# Fitting an antibody to a Thauera monooxygenase

Acidic side chains are awkward to cover. They give up their water reluctantly, so a binder must offer hydrogen bonds or positive charge in return, while still finding nonpolar surface to rest on. That is the problem at this site on a monooxygenase from an unclassified Thauera, where glutamates mingle with hydrophobic residues across helices, strands and a loop.

The target sequence, possibly a single domain: MSTVFIALQTNEETRPIIEAILQDNPTAVVDEQPAMVKINAERELVVRRETIEEITGSEYDLQSLQVNLITMSGNLDQTDDEIRLFWKA

The starting antibody Fv: VH: QVQLQQSGAELVKPGASVKLSCTPSGFTLRTYYIQWVKQRPEQGLEWIGRIFVLTDYIKYDPKFQGKATITADTSSNTAYLQLSSLTSEDTAVYYCASGDRLLQSPGLMQYWGQGTTVTVSS VL: DIEMTQSPSSLGVSVGEKVTMSCKSSQNLLSKAQKKNMLAWYQQKPGQSPKLLIYWASTRHSGVPDRFTGTGSGTDFTLTISSVKAEDLAVYYCQQYLGALSTFGAGTKLELK

Computed backbone of the complex, before any changes:
Amino acid sequence: MSTVFIALQTNEETRPIIEAILQDNPTAVVDEQPAMVKINAERELVVRRETIEEITGSEYDLQSLQVNLITMSGNLDQTDDEIRLFWKA
Amino acid sequence: QVQLQQSGAELVKPGASVKLSCTPSGFTLRTYYIQWVKQRPEQGLEWIGRIFVLTDYIKYDPKFQGKATITADTSSNTAYLQLSSLTSEDTAVYYCASGDRLLQSPGLMQYWGQGTTVTVSS
Amino acid sequence: DIEMTQSPSSLGVSVGEKVTMSCKSSQNLLSKAQKKNMLAWYQQKPGQSPKLLIYWASTRHSGVPDRFTGTGSGTDFTLTISSVKAEDLAVYYCQQYLGALSTFGAGTKLELK
Repeated sequence: MSTVFIALQTNEETRPIIEAILQDNPTAVVDEQPAMVKINAERELVVRRETIEEITGSEYDLQSLQVNLITMSGNLDQTDDEIRLFWKA
Repeated sequence: QVQLQQSGAELVKPGASVKLSCTPSGFTLRTYYIQWVKQRPEQGLEWIGRIFVLTDYIKYDPKFQGKATITADTSSNTAYLQLSSLTSEDTAVYYCASGDRLLQSPGLMQYWGQGTTVTVSS
Repeated sequence: DIEMTQSPSSLGVSVGEKVTMSCKSSQNLLSKAQKKNMLAWYQQKPGQSPKLLIYWASTRHSGVPDRFTGTGSGTDFTLTISSVKAEDLAVYYCQQYLGALSTFGAGTKLELK
């Protein structure tokens, strides 16, 4: 019943990142606002470096996500490969 | 009941431009990929490129850079392929194709339009 | 720039025969992100648009008869039709869809004798 979300500024850098998040979270719901996109998922949302890299064709440092991050919710579990937002069941 | 309706056949002169359309029924483009594929007479399939409509994120095969322009208009729920500086090499059937985001595969083509024939004649 | 090589270019068969066709890629098609081989097979009958048969190298798309089987991994892939029917007359294309760009093979034309 708990929604998690991530909100990103909409710009050239985040276009493939938004795509990657939607690819890794196929049931997620998108809320578009001027200059930002909020992606909502039930219980868990994952951001994966490898998906971003496959979409762009370029190496990506997941720490760079912070530059365009507006806000996020949930408990955070982060590695070099993945950001996972979640609520405990 | 998903269909991709493509615009009608085009007969055009060398050097002109043409804009082809692809309109889905049964879904809205917003979180979908639209891809374009060329097939010359009695030849194979060539991938032109794709657009992720939500973000306007577009990728082209290098062979079509400068030849093809892919766009989408969410208000009319229509994707477009524009071909510029037409030559006889551009005579082909052009397909649009799309896939459900749930398969997590931006390049997969579950749904295909009926194709639009473009004939470039002098 | 992933090249896709299909063989043979054409194949003559009788109804009921088992048929195999090959698709080879210049690069490994295993997606690190998806842990799937990003290889699809399409059927194009004369005068029609292509139709998806197989994705992830071996998963049949909804409605595809079980006589169609995709196998392989990495760089070597095979489409098998266990017992050919007359309606299977078509050109079969493989497609790599790994990453940012996509590529089709040249196709294998299946002809009935």

Every structure and binding outcome here is a computational prediction, and none comes from an assay. Numbering runs sequentially along each chain. Antibody residues carry a VH or VL label, and unlabelled residues belong to the target. In each round, a script mutates the parent, the best design so far.

## Round 1: VH T55V

VH Thr55, in CDR-H2, rests against Arg15 and Ile18 and makes a backbone hydrogen bond to Arg15. With T55V in place, predicted binding rises, and this becomes the parent.

Valine keeps the same contacts. It has threonine's branched shape with a methyl replacing the hydroxyl, which probably suits Ile18 and the hydrocarbon stem of Arg15.

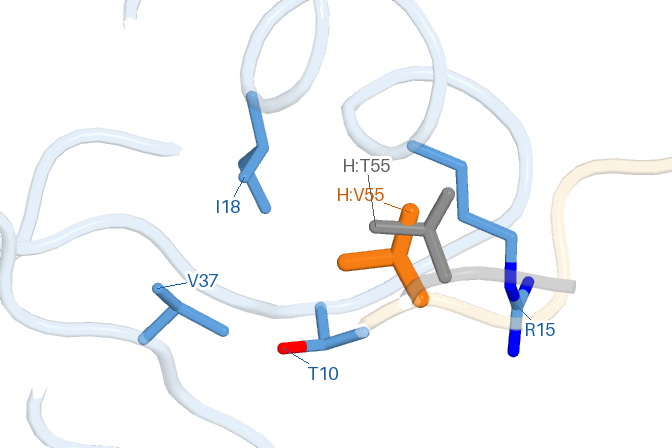
VH T55V beside Arg15 and Ile18, with the old side chain gray, the new one orange and target residues blue. Throughout, dashed lines are the polar contacts of just the one model drawn; the description keeps to bonds found in a majority of the models.

## Round 2: VL A33G + G99W

VL Ala33 lies against Glu50 and Thr51, its backbone hydrogen-bonding to Arg48 and Glu54. VL Gly99 only grazes Glu54. The mutant shows diminished binding in the model.

VL Gly33 makes just a backbone hydrogen bond to Glu50, and VL Trp99 still hardly reaches Glu54. Losing the alanine's snug fit may be the cost, though the tryptophan could share the blame.

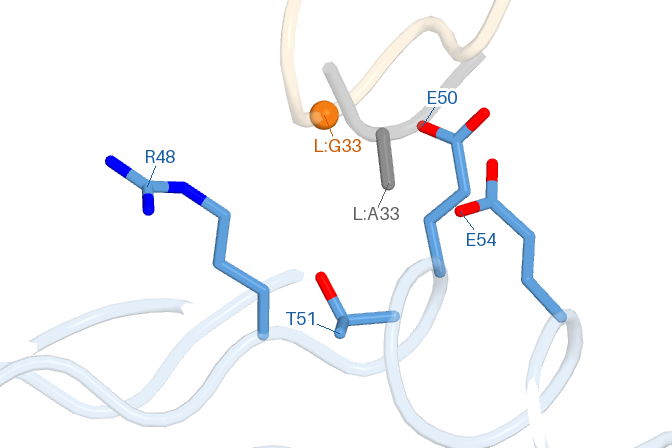
VL A33G near Arg48, Glu50, Thr51 and Glu54.

## Round 3: VH V55W + VL A33E

VH Val55 sits on Arg15 and Ile18, and VL Ala33 on Glu50 and Thr51. What this pair does, basically, is reduce predicted binding sharply.

The complex has no reliable modelled arrangement, so new contacts cannot be read. Tryptophan may be too bulky, and glutamate may be repelled by Glu50 and Glu54.

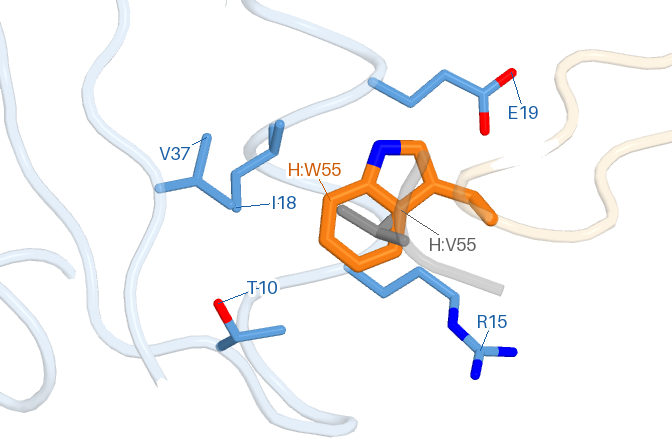
VH V55W with Arg15, Ile18 and Glu19.

## Round 4: VH T31G + R101K

VH Thr31 brushes Val30. VH Arg101, in CDR-H3, leans on Pro26 and hydrogen-bonds to the backbone of Leu22, Asn25, Pro26 and Ala28. With both mutations applied, predicted binding is roughly maintained, and the parent stays.

Neither new residue holds a steady contact. The arginine's network looks important, and the contacts do not explain why it goes so cheaply.

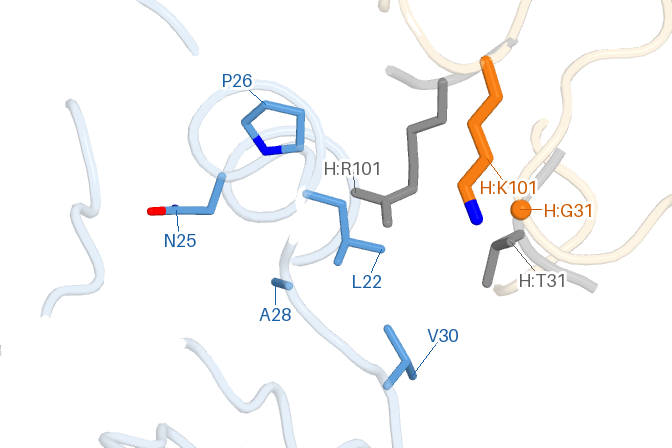
VH T31G + R101K with Leu22, Asn25, Pro26, Ala28 and Val30.

## Round 5: VH G107Q + VL Q34K

VH Gly107 has no stable target contact, and VL Gln34 just reaches Gln23. With these two in place, modelled binding rises, and both carry forward.

VH Gln107 stays off the target, while VL Lys34 skims Gln23 and Thr51. Elsewhere, VH Tyr33 gains a hydrogen bond to Gln23 and VH Gln104 stops resting on it. Added positive charge may suit this acidic surface, but neither mutation is tested alone.

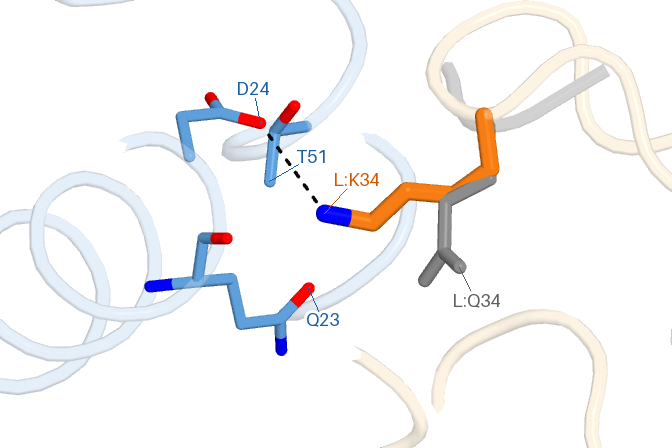
VL Q34K near Gln23, Asp24 and Thr51.

## Round 6: VH V55Q + K59V

VH Val55 covers Arg15 and Ile18, while VH Lys59 lightly touches Ile55 and Thr56. This mutant's predicted binding is greatly diminished.

VH Gln55 retains the valine's contacts, and VH Val59 has no steady ones. A polar amide on a nonpolar patch could be costly, as could removing a positive charge.

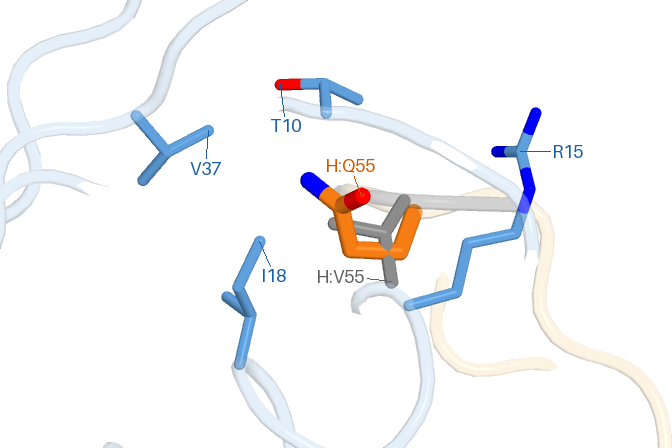
VH V55Q beside Arg15 and Ile18.

## Round 7: VH T31S + Q104R

VH Thr31 now has no lasting contact, and VH Gln104 rests on Pro26. The two mutations leave predicted binding about as it was, so neither is kept.

Neither replacement engages the target, although VH Lys59 picks up a hydrogen bond to the Thr56 backbone. Extra positive charge apparently is not enough in itself.

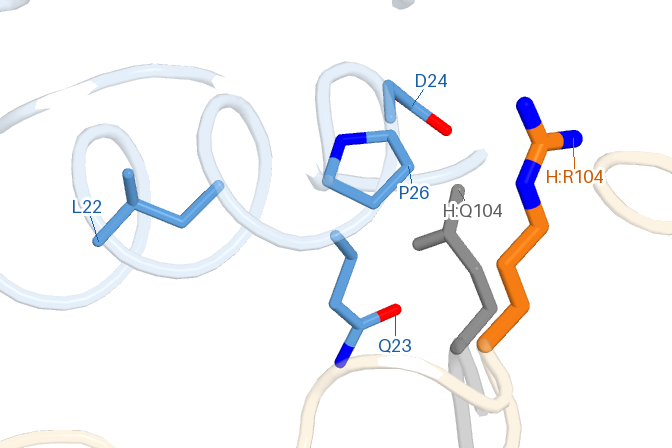
VH Q104R with Leu22, Gln23, Asp24 and Pro26.

## Round 8: VH R101I + Q104V

VH Arg101 bonds to the backbone of Leu22, Pro26 and Ala28, and VH Gln104 lies against Pro26. With this pair applied, binding is expected to be largely maintained, and the parent is unchanged.

VH Ile101 nestles against Leu22 and Gln23, while VH Val104 loses touch. Since lysine is also tolerated, the arginine's hydrogen bonds seem to bring little net benefit.

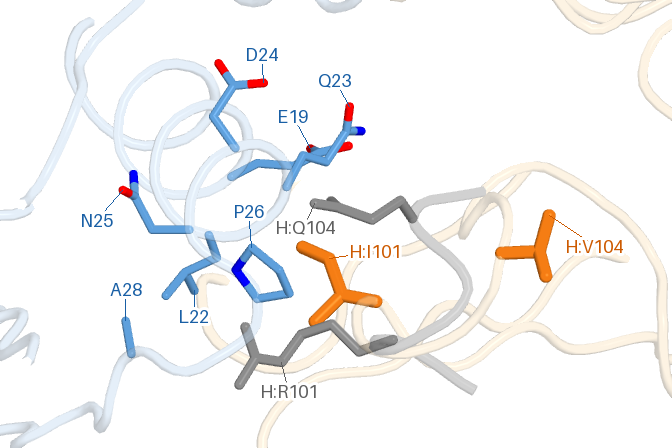
VH R101I + Q104V near Leu22, Gln23, Pro26 and Ala28.

## Round 9: VH V55A + Q104G

The starting contacts are VH Val55 on Arg15 and Ile18, and VH Gln104 on Pro26. With the two mutations in place, computed binding falls.

VH Ala55 reaches the same partners, and VH Gly104 makes no steady contact. Alanine probably covers the patch less fully, but glycine may also loosen CDR-H3.

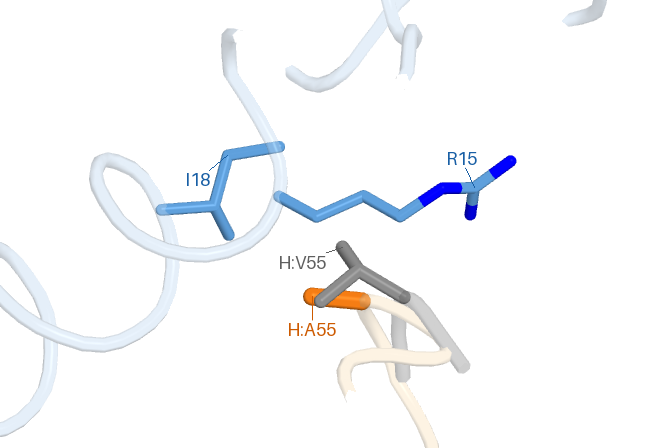
VH V55A beside Arg15 and Ile18.

## Round 10: VH G99Q + L103A

Neither VH Gly99 nor VH Leu103, both in CDR-H3, steadily touches the target. The mutant shows enhanced binding in the prediction and becomes the parent.

The new residues stay clear too, and VH Leu54 slips off Glu32. These contacts do not explain the gain, which might come from the loop's own shape.

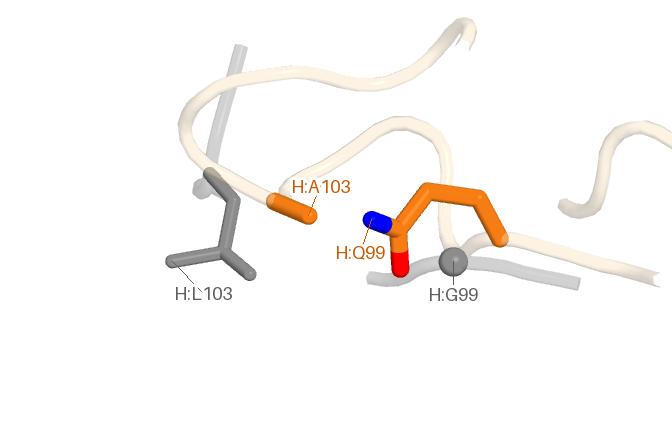
VH G99Q + L103A, with no target residue close enough to draw.

## Round 11: VH L102Q + VL A100G

VH Leu102 sits on Pro26. VL Ala100 touches Thr56 and shares a backbone-to-backbone hydrogen bond with Glu54. What these mutations do is boost predicted binding, and both join the parent.

VH Gln102 hydrogen-bonds to the Pro26 backbone, while VL Gly100 lets go of the target. VH Arg50 gains a salt bridge with Glu19, and VH Arg30 and VH Lys59 bond to the backbones of Val30 and Ile55, respectively. The pair may let the antibody settle into a position with better polar pairing.

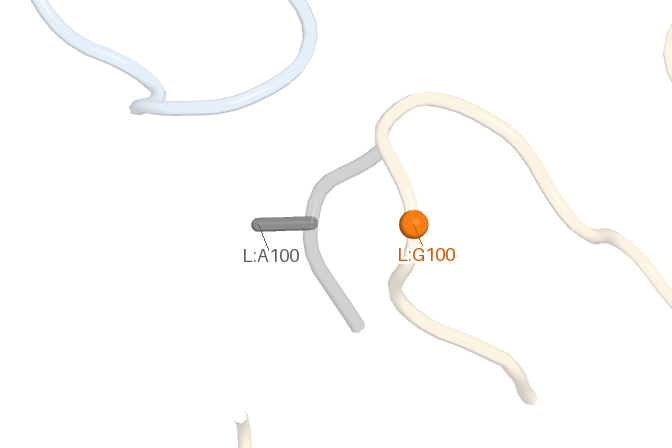
VL A100G, with the old binder laid onto the new pose and no target residue close enough to draw.

## Round 12: VH V53L

VH Val53 lies in CDR-H2 without a steady target contact. With V53L applied, expected binding is reduced.

Leucine makes none either, but VH Leu54 leaves Leu22 and VH Arg30 loses its bond to Val30. The longer side chain may disturb neighbours that do reach the target.

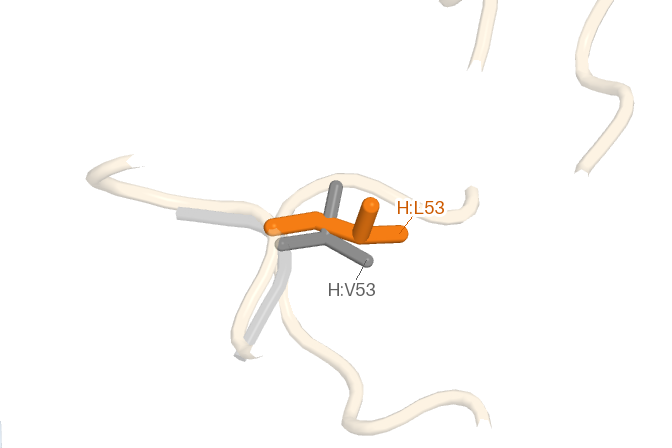
VH V53L, with no target residue within drawing range.

## Round 13: VH Y57T

VH Tyr57 spreads across Arg15, Pro16 and Ile55. With Y57T in place, predicted binding falls.

Threonine keeps Arg15 and Pro16 and adds a hydrogen bond to Glu19, but misses Ile55. The new bond apparently cannot replace the ring's reach.

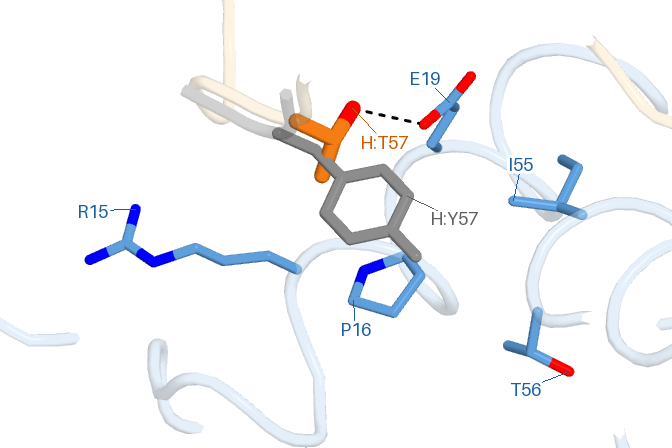
VH Y57T with Arg15, Pro16, Glu19 and Ile55.

## Round 14: VH Y57A

The parent's VH Tyr57 again spans Arg15, Pro16 and Ile55. Mutant Y57A has greatly diminished binding in the model.

Alanine loses all three and merely grazes Glu19. A new salt bridge between VL Lys34 and Asp24 does not compensate. The decline from tyrosine to threonine to alanine suggests that coverage matters here.

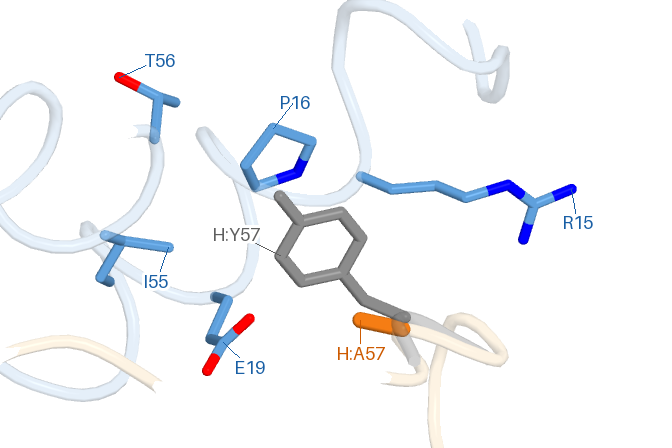
VH Y57A with Arg15, Pro16, Glu19 and Ile55.

## Round 15: VH R50F

VH Arg50 forms a salt bridge with Glu19. What R50F does is cut predicted binding steeply.

Phenylalanine scarcely meets Glu19, and the hydrogen bonds from VH Tyr33 to Gln23 and from VH Lys59 to Ile55 disappear. The glutamate is probably left covered without a countercharge.

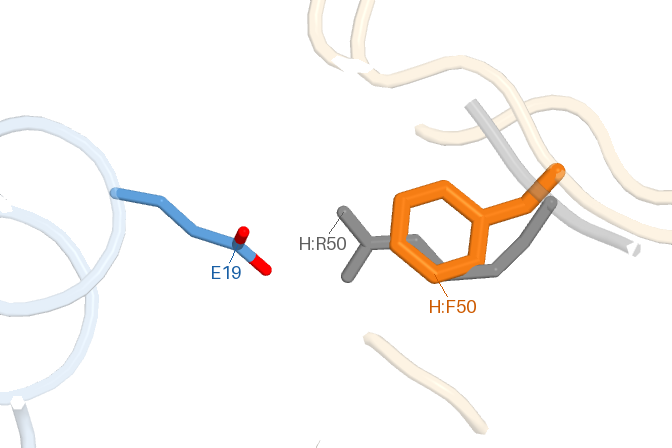
VH R50F beside Glu19.

## Round 16: VH Q104G + VL L101F

In this parent, neither VH Gln104 nor VL Leu101 holds a steady target contact. With both mutations applied, modelled binding is reduced.

The replacements make none either. VH Pro106 gains contact with Gln23 while VH Leu54 loses Leu22, which leaves the cause unclear. Both designs containing VH Gly104 fare worse, but each carries a second mutation.

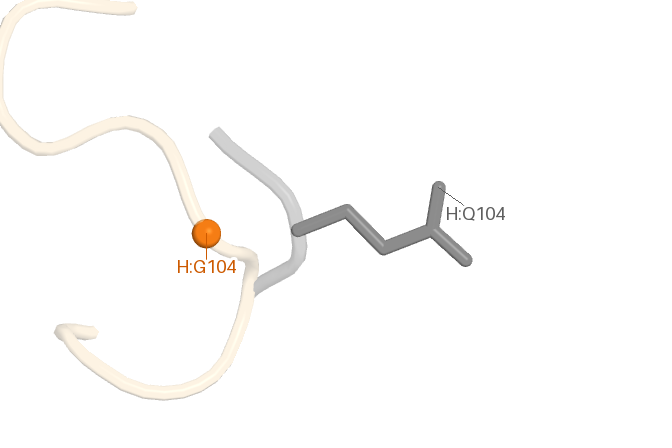
VH Q104G, with no target residue near enough to show.

## The resulting design

The best design comes from round 11, combining VH T55V + G99Q + L102Q + L103A + G107Q with VL Q34K + A100G. It is predicted to bind far better than the starting antibody, with a confidently modelled interface.

Its sequence: VH: QVQLQQSGAELVKPGASVKLSCTPSGFTLRTYYIQWVKQRPEQGLEWIGRIFVLVDYIKYDPKFQGKATITADTSSNTAYLQLSSLTSEDTAVYYCASQDRQAQSPQLMQYWGQGTTVTVSS VL: DIEMTQSPSSLGVSVGEKVTMSCKSSQNLLSKAKKKNMLAWYQQKPGQSPKLLIYWASTRHSGVPDRFTGTGSGTDFTLTISSVKAEDLAVYYCQQYLGGLSTFGAGTKLELK

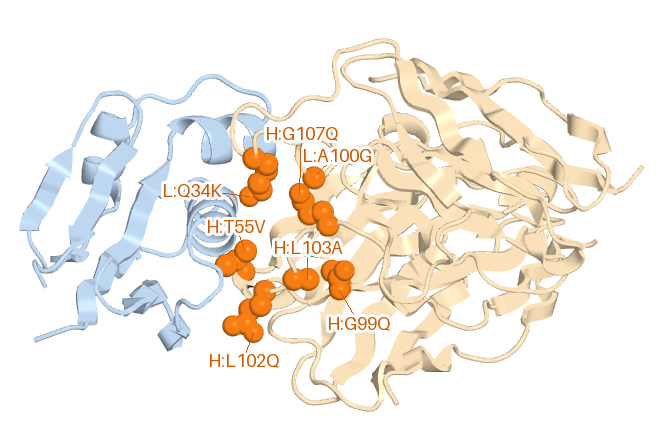
The whole final complex, with the target pale blue, the antibody pale orange and side chains that differ from the start as orange spheres.

## What this target wants

The predictions favor an interface built around CDR-H2. They prefer a positive charge at VH 50 to meet Glu19, a broad side chain such as tyrosine at VH 57 across Arg15, Pro16 and Ile55, and a compact, branched hydrophobe at VH 55 against Arg15 and Ile18. VH Tyr33 and VH Phe52 also surround Glu19, and VH Arg30 pairs with Glu32, though none of these three is varied.

On VL, the predictions favor keeping alanine at position 33 by Glu50 and Glu54, with lysine beside it, although this evidence comes from paired mutations. Glutamine at VH 102 fits the Pro26 backbone, while VH 101 tolerates quite different side chains.

The clearest things to avoid are shrinking VH Tyr57, replacing VH Arg50 with a nonpolar ring and lengthening VH Val53. Paired mutations also caution against bulky, polar or very small residues at VH 55, glycine or an acid at VL 33, and glycine at VH 104.